# Refining an antibody against the PH domain of diacylglycerol kinase delta

A phenylalanine on a polar loop is the most distinctive residue of this site on the PH domain of mouse diacylglycerol kinase delta. The binder is an antibody Fv, with heavy (HC) and light (LC) chains each numbered sequentially. All structures and binding effects here are computed, not measured.

Target: TILKEGMLTKQNNSFQRSKRRYFKLRGRTLYYAKTAKSIIFDEVDLTDASVAESSTKNVNNSFTVITPCRKLILCADNRKEMEDWIAALKTVQN

Starting antibody: VH: QVQLQQSGAELVKPGASVKLSCKASGYTFTYYDMYWVKQRPGQGLEWIGEIDPKFDETNFNEKFKSKATLTVDKSSSTAYMQLSSLTSEDSAVYYCTREDEEGYWGQGTLVTVSA VL: DIQMTQSPASLSVSVGETVTITCRASENVGSYLAWYQQKQGKSPQLLVYAADDLADGVPSRFSGSGSGTQYSLKINSLQSEDFGSYYCQHLYNDPSTFGGGTKLEIK

Structure prediction before any mutation:
Amino acid sequence: TILKEGMLTKQNNSFQRSKRRYFKLRGRTLYYAKTAKSIIFDEVDLTDASVAESSTKNVNNSFTVITPCRKLILCADNRKEMEDWIAALKTVQN
Amino acid sequence: QVQLQQSGAELVKPGASVKLSCKASGYTFTYYDMYWVKQRPGQGLEWIGEIDPKFDETNFNEKFKSKATLTVDKSSSTAYMQLSSLTSEDSAVYYCTREDEEGYWGQGTLVTVSA
Amino acid sequence: DIQMTQSPASLSVSVGETVTITCRASENVGSYLAWYQQKQGKSPQLLVYAADDLADGVPSRFSGSGSGTQYSLKINSLQSEDFGSYYCQHLYNDPSTFGGGTKLEIK
Repeated sequence: TILKEGMLTKQNNSFQRSKRRYFKLRGRTLYYAKTAKSIIFDEVDLTDASVAESSTKNVNNSFTVITPCRKLILCADNRKEMEDWIAALKTVQN
Repeated sequence: QVQLQQSGAELVKPGASVKLSCKASGYTFTYYDMYWVKQRPGQGLEWIGEIDPKFDETNFNEKFKSKATLTVDKSSSTAYMQLSSLTSEDSAVYYCTREDEEGYWGQGTLVTVSA
Repeated sequence: DIQMTQSPASLSVSVGETVTITCRASENVGSYLAWYQQKQGKSPQLLVYAADDLADGVPSRFSGSGSGTQYSLKINSLQSEDFGSYYCQHLYNDPSTFGGGTKLEIK
């Protein structure tokens, strides 16, 4: 069962500009791809993850997902959507 | 430790093609974009284009769109750039670099196009 | 395309002096700007990213500043190992472009 899905802006790092990606939260895994119709998704295991609203230079509605293996800087289109994503991610992080 | 090891120097004839490689190690290859830079003596540095190795997503400087083809082999963590229809204007050192704030660059590959 | 105009093209300075190199972008690049040092025969090495963030291992005598269309790299108390070429690069949009370079020579 998909807990939450939709487009977010993903910042690979502070060196370059960010990209739009489609995200799906299912179980304890966050999936993302170029579009909702993509065949191939990357997977982020949320075991031991932390999530929090973050301050990112020149970016509004930003939050960060940190796992032992990865750090994702994500931006929602508005504050409501950001808060909804954070709430959903917190239900699976333990 | 992160390393980008580029293939050796190439001496090629006009009109030919060449495929340059950039083997990455020390990090998860699909987590970072790779971009390529051309440096001719006296011409400075030019960004050629980039590839996202997870999705095979490329973006090019329009100047190089018909000249360069970017690919990856995920199983060997290797990025490739093929340069086609070579002319003397293509003689340069070509670098690969990981697109992030850690600043990892390959050592460069010299391509010399000589009749 | 965004053009990066870098100045000066060359400098001859003494050890201990303070150097400022500037880049002007033809459009706002949103602080997506990097500075590199290149020694002859070597790959470029990242000094500064995001306009003012120092890369790992870079001495604190280097600093970046600026916003919008005007950016600067400052080298305080120049050391003999600092000579070489310096380049700015914007990473705001495609294509990314580099400044023309600044050759820093020891007087």

Residues labelled HC or LC belong to the antibody, and all others to the target. The phenylalanine, Phe15, sits in the loop from Asn12 to Arg17, near strands carrying Lys19, Arg21 and Tyr32. Each variant is built from and compared with the baseline, the best design so far.

## 1. LC position 91

LC Leu91→Met, in CDR-L3, leaves predicted affinity about the same. Leucine rests against Phe15, and methionine, similarly hydrophobic but more flexible, does likewise. The starting antibody remains the baseline.

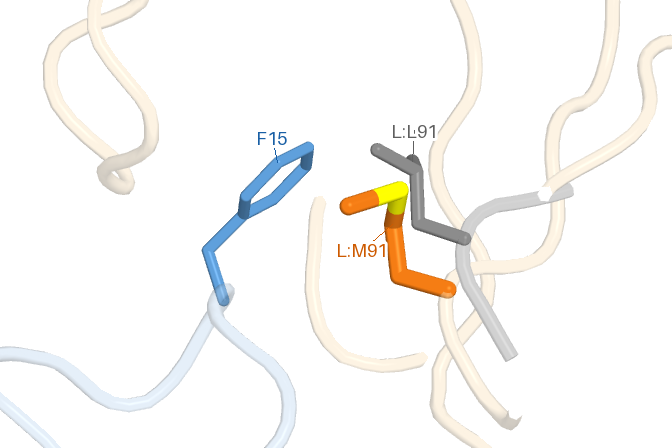
LC Leu91→Met beside Phe15, with the old side chain gray, the new one orange and target residues blue. Only one of the repeated predictions is pictured each time, with dashes for its possible hydrogen bonds; the discussion ignores those that don't recur across predictions.

## 2. HC positions 54 and 55, LC position 49

With HC Lys54→His, HC Phe55→Met and LC Tyr49→Phe, predicted binding is weaker. In the baseline's CDR-H2, HC Lys54 meets Asp42 and HC Phe55 lies against Arg21, Tyr32, Ala33 and Lys34, while framework residue LC Tyr49 contacts Phe15. The variant cannot be placed reliably, so neither its contacts nor the responsible change can be identified. It is dropped.

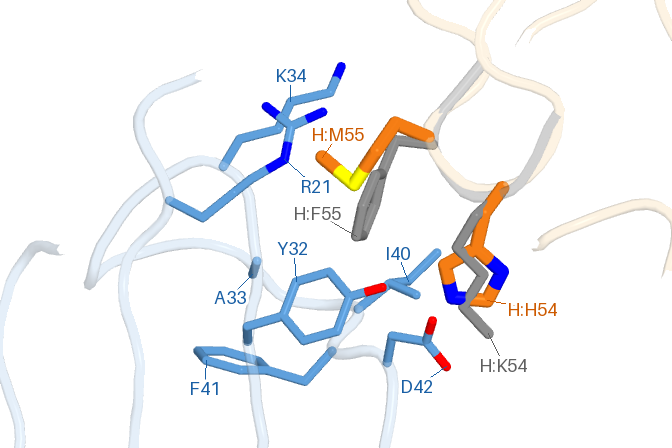
HC Phe55→Met and HC Lys54→His, laid onto the baseline pose near Arg21, Tyr32 and Asp42.

## 3. HC position 54

HC Lys54→Val is predicted to bind better. Both residues touch Asp42, but lysine forms no salt bridge with it, so a compact side chain may supply the same contact with less flexibility to restrain. This is only an inference, and the backbone hydrogen bond from HC Phe55 to Lys34 actually disappears. HC Val54 joins the baseline.

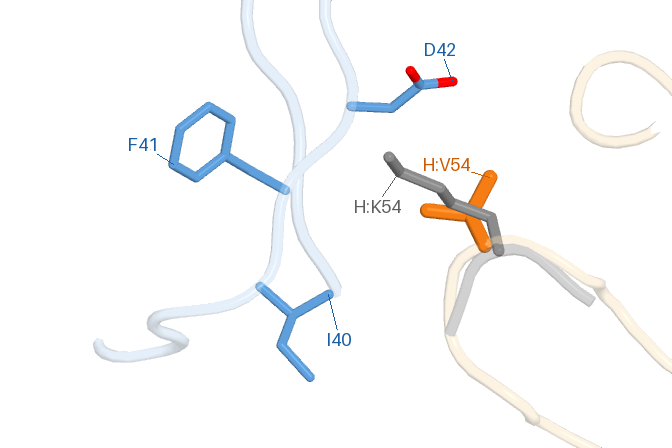
HC Lys54→Val near Ile40, Phe41 and Asp42.

## 4. HC position 55

After HC Phe55→Gln, predicted affinity is much lower. The baseline ring nestles among Arg21, Tyr32, Ala33, Lys34, Ile40 and Phe41, whereas the variant has no dependable pose. A polar amide is probably a poor substitute on a surface of rings and aliphatic carbons. The phenylalanine stays.

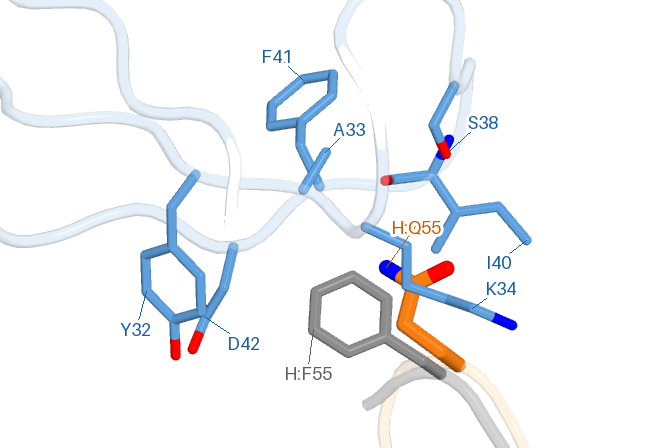
HC Phe55→Gln, laid onto the baseline pose near Tyr32, Lys34, Ile40 and Phe41.

## 5. LC position 31

LC Ser31→Asp, in CDR-L1, makes no appreciable difference to predicted binding. Either side chain only grazes Asn58, and the added charge finds no partner. LC Ala34 gains contact with Phe15, but the change is not kept.

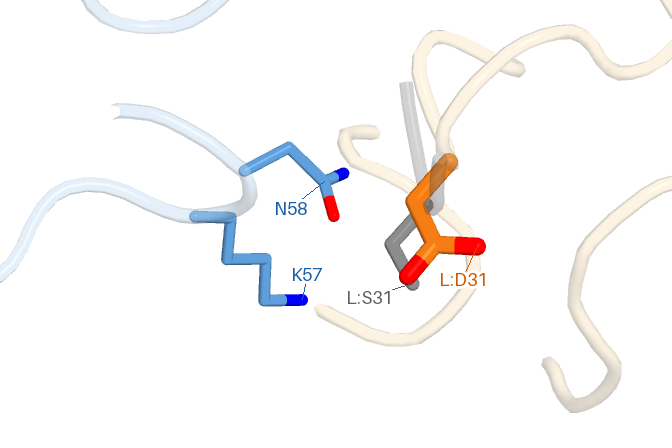
LC Ser31→Asp near Lys57 and Asn58.

## 6. HC positions 100 and 101, LC position 95

Combining HC Asp100→Asn, HC Glu101→Pro and LC Pro95→Arg gives a large predicted loss. In CDR-H3, HC Glu101 had touched Asn13 and Phe15 and hydrogen-bonded to Ser14; proline merely leans on Ser14. HC Asn100 and LC Arg95, replacing residues with little or no contact, form backbone hydrogen bonds with Gln16 and Arg17 respectively.

However, the pose shifts. Despite new contacts elsewhere, HC Tyr31 loses its bond to Asn12, HC Asp33 its bond to Gln16, and HC Phe55 its contact with Lys34. The rearrangement may cost more than it adds, and the baseline stands.

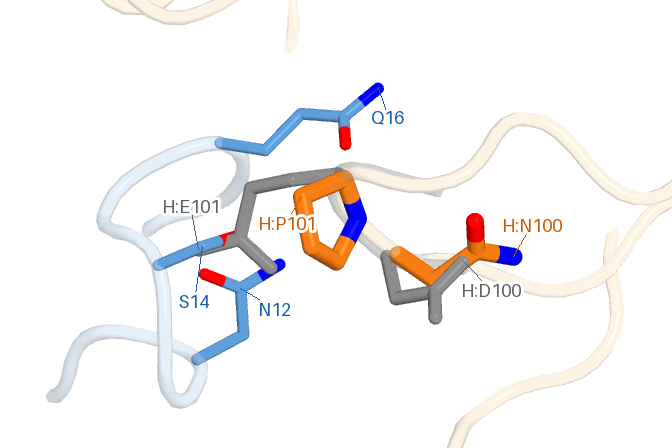
HC Glu101→Pro and HC Asp100→Asn near Asn12, Ser14 and Gln16, with the old binder laid onto the new pose.

## 7. HC positions 32 and 33, LC position 94

With HC Tyr32→Gly, HC Asp33→Asn and LC Asp94→Gln, the modelled interface deteriorates sharply. In CDR-H1, HC Asp33 had hydrogen-bonded to Gln16 and formed a salt bridge with Lys19, which asparagine only brushes. LC Gln94 gives up the salt bridge with Arg17, and HC Gly32 loses faint contacts with Asn12 and Asn13. Removing acids that face basic residues is a plausible cause, though glycine could also loosen the loop. None is retained.

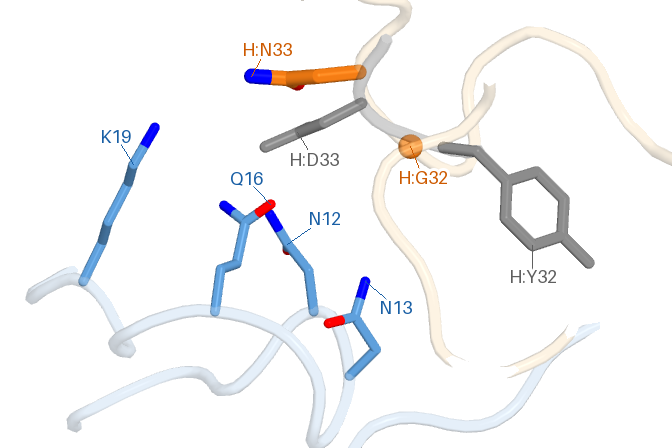
HC Asp33→Asn and HC Tyr32→Gly near Asn12, Asn13, Gln16 and Lys19.

## 8. HC positions 55 and 100, LC position 52

The variant carrying HC Phe55→Tyr, HC Asp100→Ser and LC Asp52→Ser is predicted to bind far worse. Its pose is too uncertain to read. Tyrosine adds a hydroxyl to the ring beside Tyr32 and Ile40, LC Ser52 cannot reproduce the salt bridge with Lys57, and HC Asp100 had only skimmed Asn13 and Phe15. These effects cannot be separated, and the baseline is unchanged.

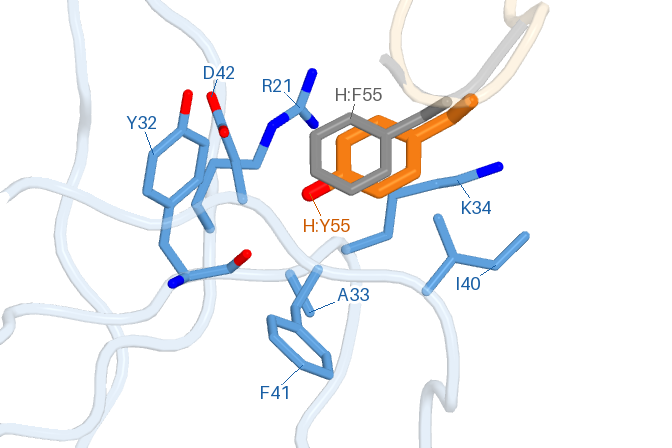
HC Phe55→Tyr, laid onto the baseline pose near Arg21, Tyr32, Lys34 and Ile40.

## 9. LC positions 32, 50 and 95

Together, LC Tyr32→Arg, LC Ala50→Lys and LC Pro95→Arg make predicted binding stronger. LC Tyr32 had hardly reached Lys57 and Val59, whereas arginine hydrogen-bonds to the backbone of Phe15 and Gln16. LC Lys50, in CDR-L2, trades a backbone bond with Lys57 for contact with Ser14. LC Arg95 and LC Asn93 gain backbone bonds with Arg17, although LC Asp94 loses its salt bridge there.

Long hydrogen-bond donors suit a loop's exposed carbonyls, which may explain the gain, but no single change can take the credit. All three enter the baseline.

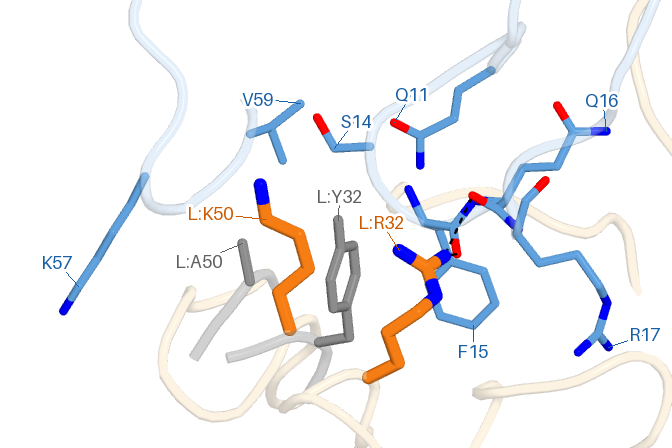
LC Tyr32→Arg and LC Ala50→Lys near Ser14, Phe15, Gln16 and Lys57.

## 10. LC position 92

LC Tyr92→Phe leaves the modelled interface about as good as before. Either ring has only a marginal contact with Arg17, so the hydroxyl appears to contribute little. The baseline keeps tyrosine.

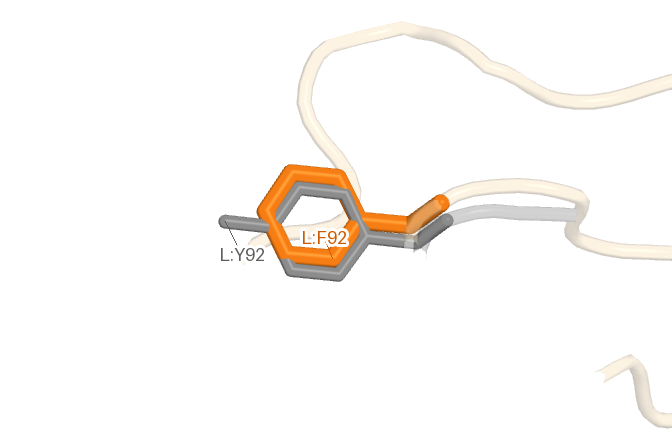
LC Tyr92→Phe, with no target residue close enough to be drawn.

## 11. HC position 99

For HC Glu99→Met, predicted affinity is essentially unchanged. Glutamate lies against Phe15 and makes a backbone hydrogen bond with Asn13, while methionine only skims Phe15 and Gln16. The HC Asp33 bond to Gln16 also goes, but HC Arg98 gains a backbone bond with Gln16 and LC Arg32 settles against Phe15. The exchanges seem to balance, and glutamate stays.

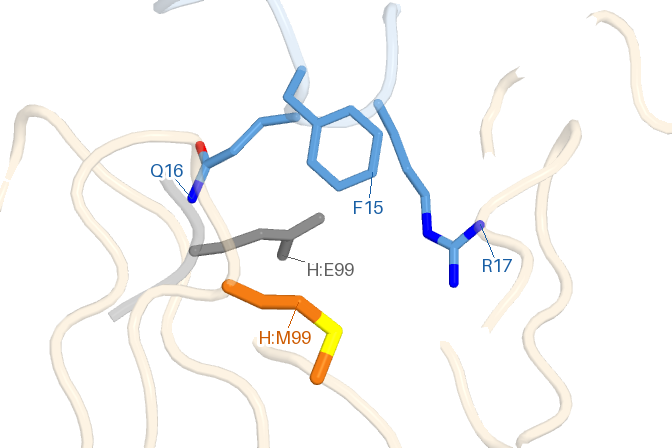
HC Glu99→Met near Phe15, Gln16 and Arg17.

## 12. LC position 94

LC Asp94→Tyr brings a predicted loss. The aspartate now makes only slight contact with Arg17, and tyrosine lies more fully against it, but the backbone bond between LC Asn93 and Arg17 disappears. The ring may disturb CDR-L3, or the negative charge may help even without a salt bridge. The change is discarded.

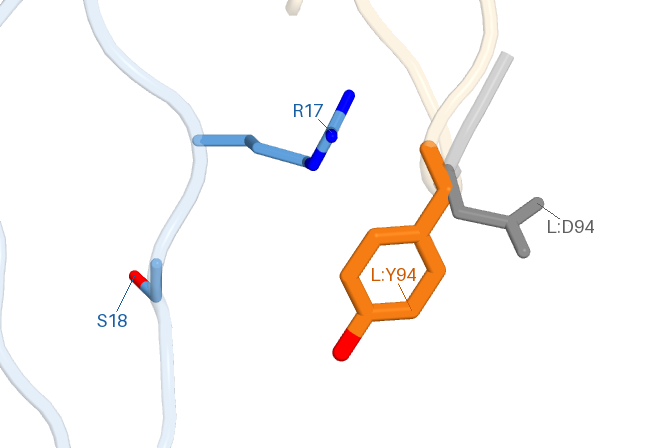
LC Asp94→Tyr near Arg17 and Ser18.

## 13. HC positions 35, 100 and 101

With HC Tyr35→Asn, HC Asp100→Asn and HC Glu101→Phe, predicted affinity is lower. HC Asn35 loses a faint contact with Phe15, and HC Asn100 lets go of Asn13. HC Phe101 rests on Asn13, where glutamate only brushed the loop. Meanwhile, HC Asp33 loses Gln16, and HC Glu99 loses Asn13 and Phe15. The set appears to loosen the hold on this loop and is not carried forward.

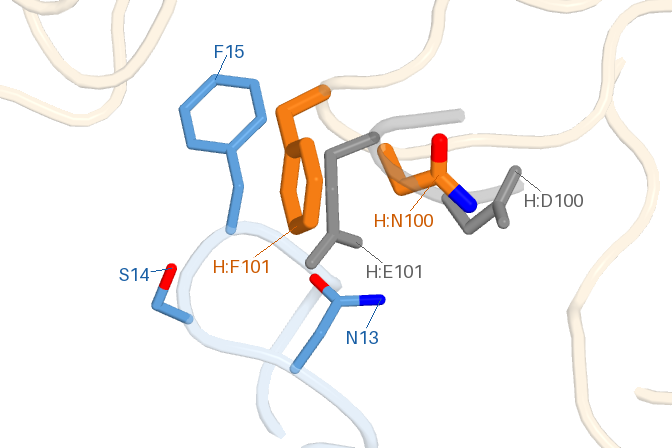
HC Glu101→Phe and HC Asp100→Asn near Asn13, Ser14 and Phe15.

## 14. HC position 101

HC Glu101→Tyr makes predicted binding much weaker. Glutamate lightly touches Asn13, Ser14 and Phe15, and tyrosine retains only a trace of the Phe15 contact. HC Asp33 loses its bond to Gln16, and LC Leu46 parts from Phe15. Such light direct contacts do not explain so large a loss; glutamate may help through its charge or by shaping CDR-H3. It stays.

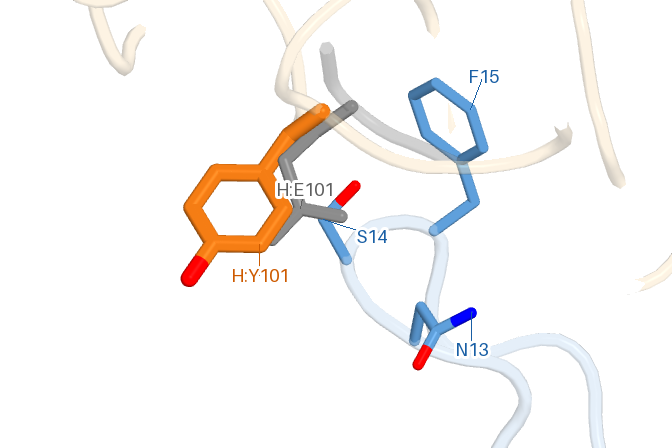
HC Glu101→Tyr near Asn13, Ser14 and Phe15.

## 15. LC position 91

LC Leu91→Trp is predicted to bind worse. Tryptophan keeps leucine's contact with Phe15, hydrogen-bonds to that residue's backbone and reaches Arg17. Despite further gains elsewhere, HC Glu99 loses contact with Phe15, LC Arg32 loses its bond to the Phe15 backbone, and LC Asn93 its bond with Arg17. The bulky indole probably displaces useful neighbours, and it is not adopted.

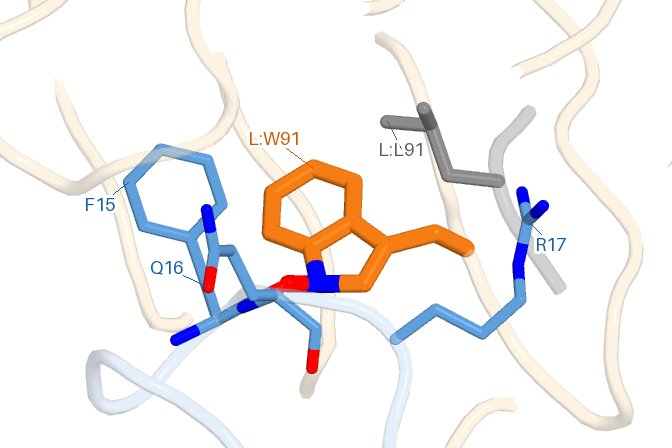
LC Leu91→Trp near Phe15, Gln16 and Arg17.

## 16. LC position 91

With LC Leu91→Met, the modelled interface improves. Methionine preserves the Phe15 contact and adds a backbone hydrogen bond with Arg17. The same change was neutral in variant 1, before the baseline acquired HC Val54 and LC Arg32, Lys50 and Arg95. Its flexibility may let CDR-L3 settle closer in these altered surroundings. LC Met91 joins the baseline.

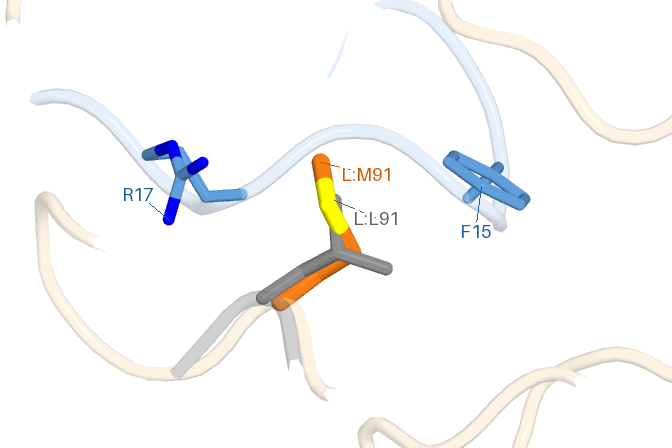
LC Leu91→Met near Phe15 and Arg17.

## 17. HC position 101

HC Glu101→Pro produces a large predicted loss. Proline sits against Phe15, which glutamate only grazed, and the light chain gains contacts with Gln16. Yet the hydrogen bonds of HC Tyr31 with Asn12, HC Asp33 with Gln16 and HC Glu99 with Asn13 all vanish. As with tyrosine, replacing the glutamate seems to unsettle the heavy chain's grip on the loop. The baseline holds.

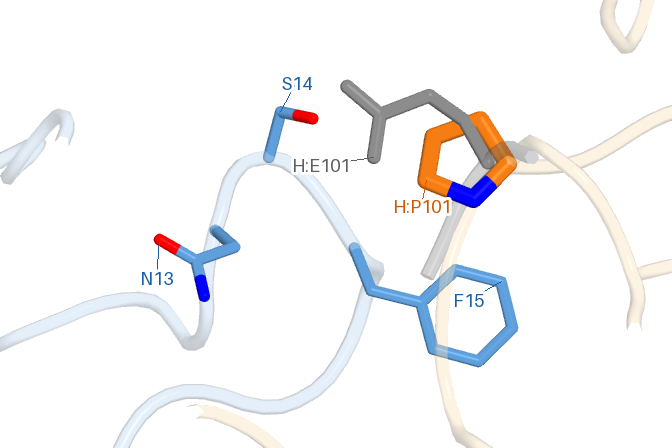
HC Glu101→Pro near Asn13, Ser14 and Phe15.

## What this target wants

The best design is variant 16, carrying HC Lys54→Val and LC Tyr32→Arg, Ala50→Lys, Leu91→Met and Pro95→Arg. It is predicted to bind far better than the starting antibody, with moderate confidence in the modelled interface.

Final antibody: VH: QVQLQQSGAELVKPGASVKLSCKASGYTFTYYDMYWVKQRPGQGLEWIGEIDPVFDETNFNEKFKSKATLTVDKSSSTAYMQLSSLTSEDSAVYYCTREDEEGYWGQGTLVTVSA VL: DIQMTQSPASLSVSVGETVTITCRASENVGSRLAWYQQKQGKSPQLLVYKADDLADGVPSRFSGSGSGTQYSLKINSLQSEDFGSYYCQHMYNDRSTFGGGTKLEIK

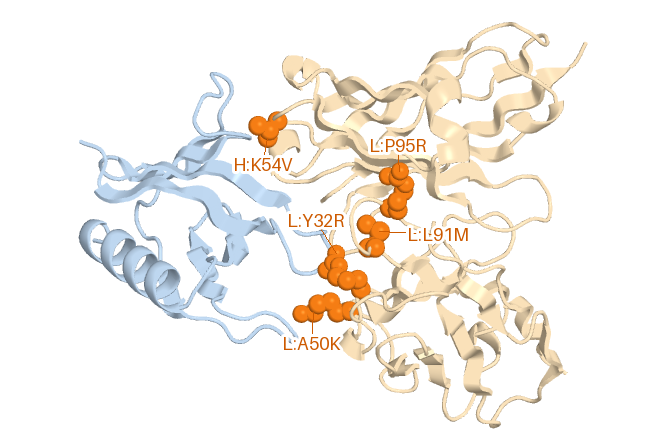
The final complex, with the target pale blue, the antibody pale orange and side chains that differ from the start as orange spheres.

The predictions favor surrounding Phe15 with hydrophobic side chains, here LC Leu46, Tyr49 and Met91, while hydrogen-bonding to the loop that carries it. LC Arg32 binds that loop's backbone, LC Lys50 meets Ser14, and LC Met91, Asn93 and Arg95 make backbone bonds with Arg17. The arginines and lysine are supported only as a group.

They also favor phenylalanine at HC 55, against the patch around Tyr32 and Ile40, with a compact valine beside it at HC 54. Acids face the target's basic residues: HC Asp33 and Asp52 at Lys19, HC Asp52 and Glu57 at Arg21, HC Glu50 at Arg17, and LC Asp52 at Lys57. HC Glu101 is worth keeping despite its light contacts, since every variant replacing it has lower predicted affinity.

The models argue against glutamine at HC 55, proline or aromatic rings at HC 101, tryptophan at LC 91 and tyrosine at LC 94. Around this loop, a new contact often comes at the expense of its neighbours' hydrogen bonds.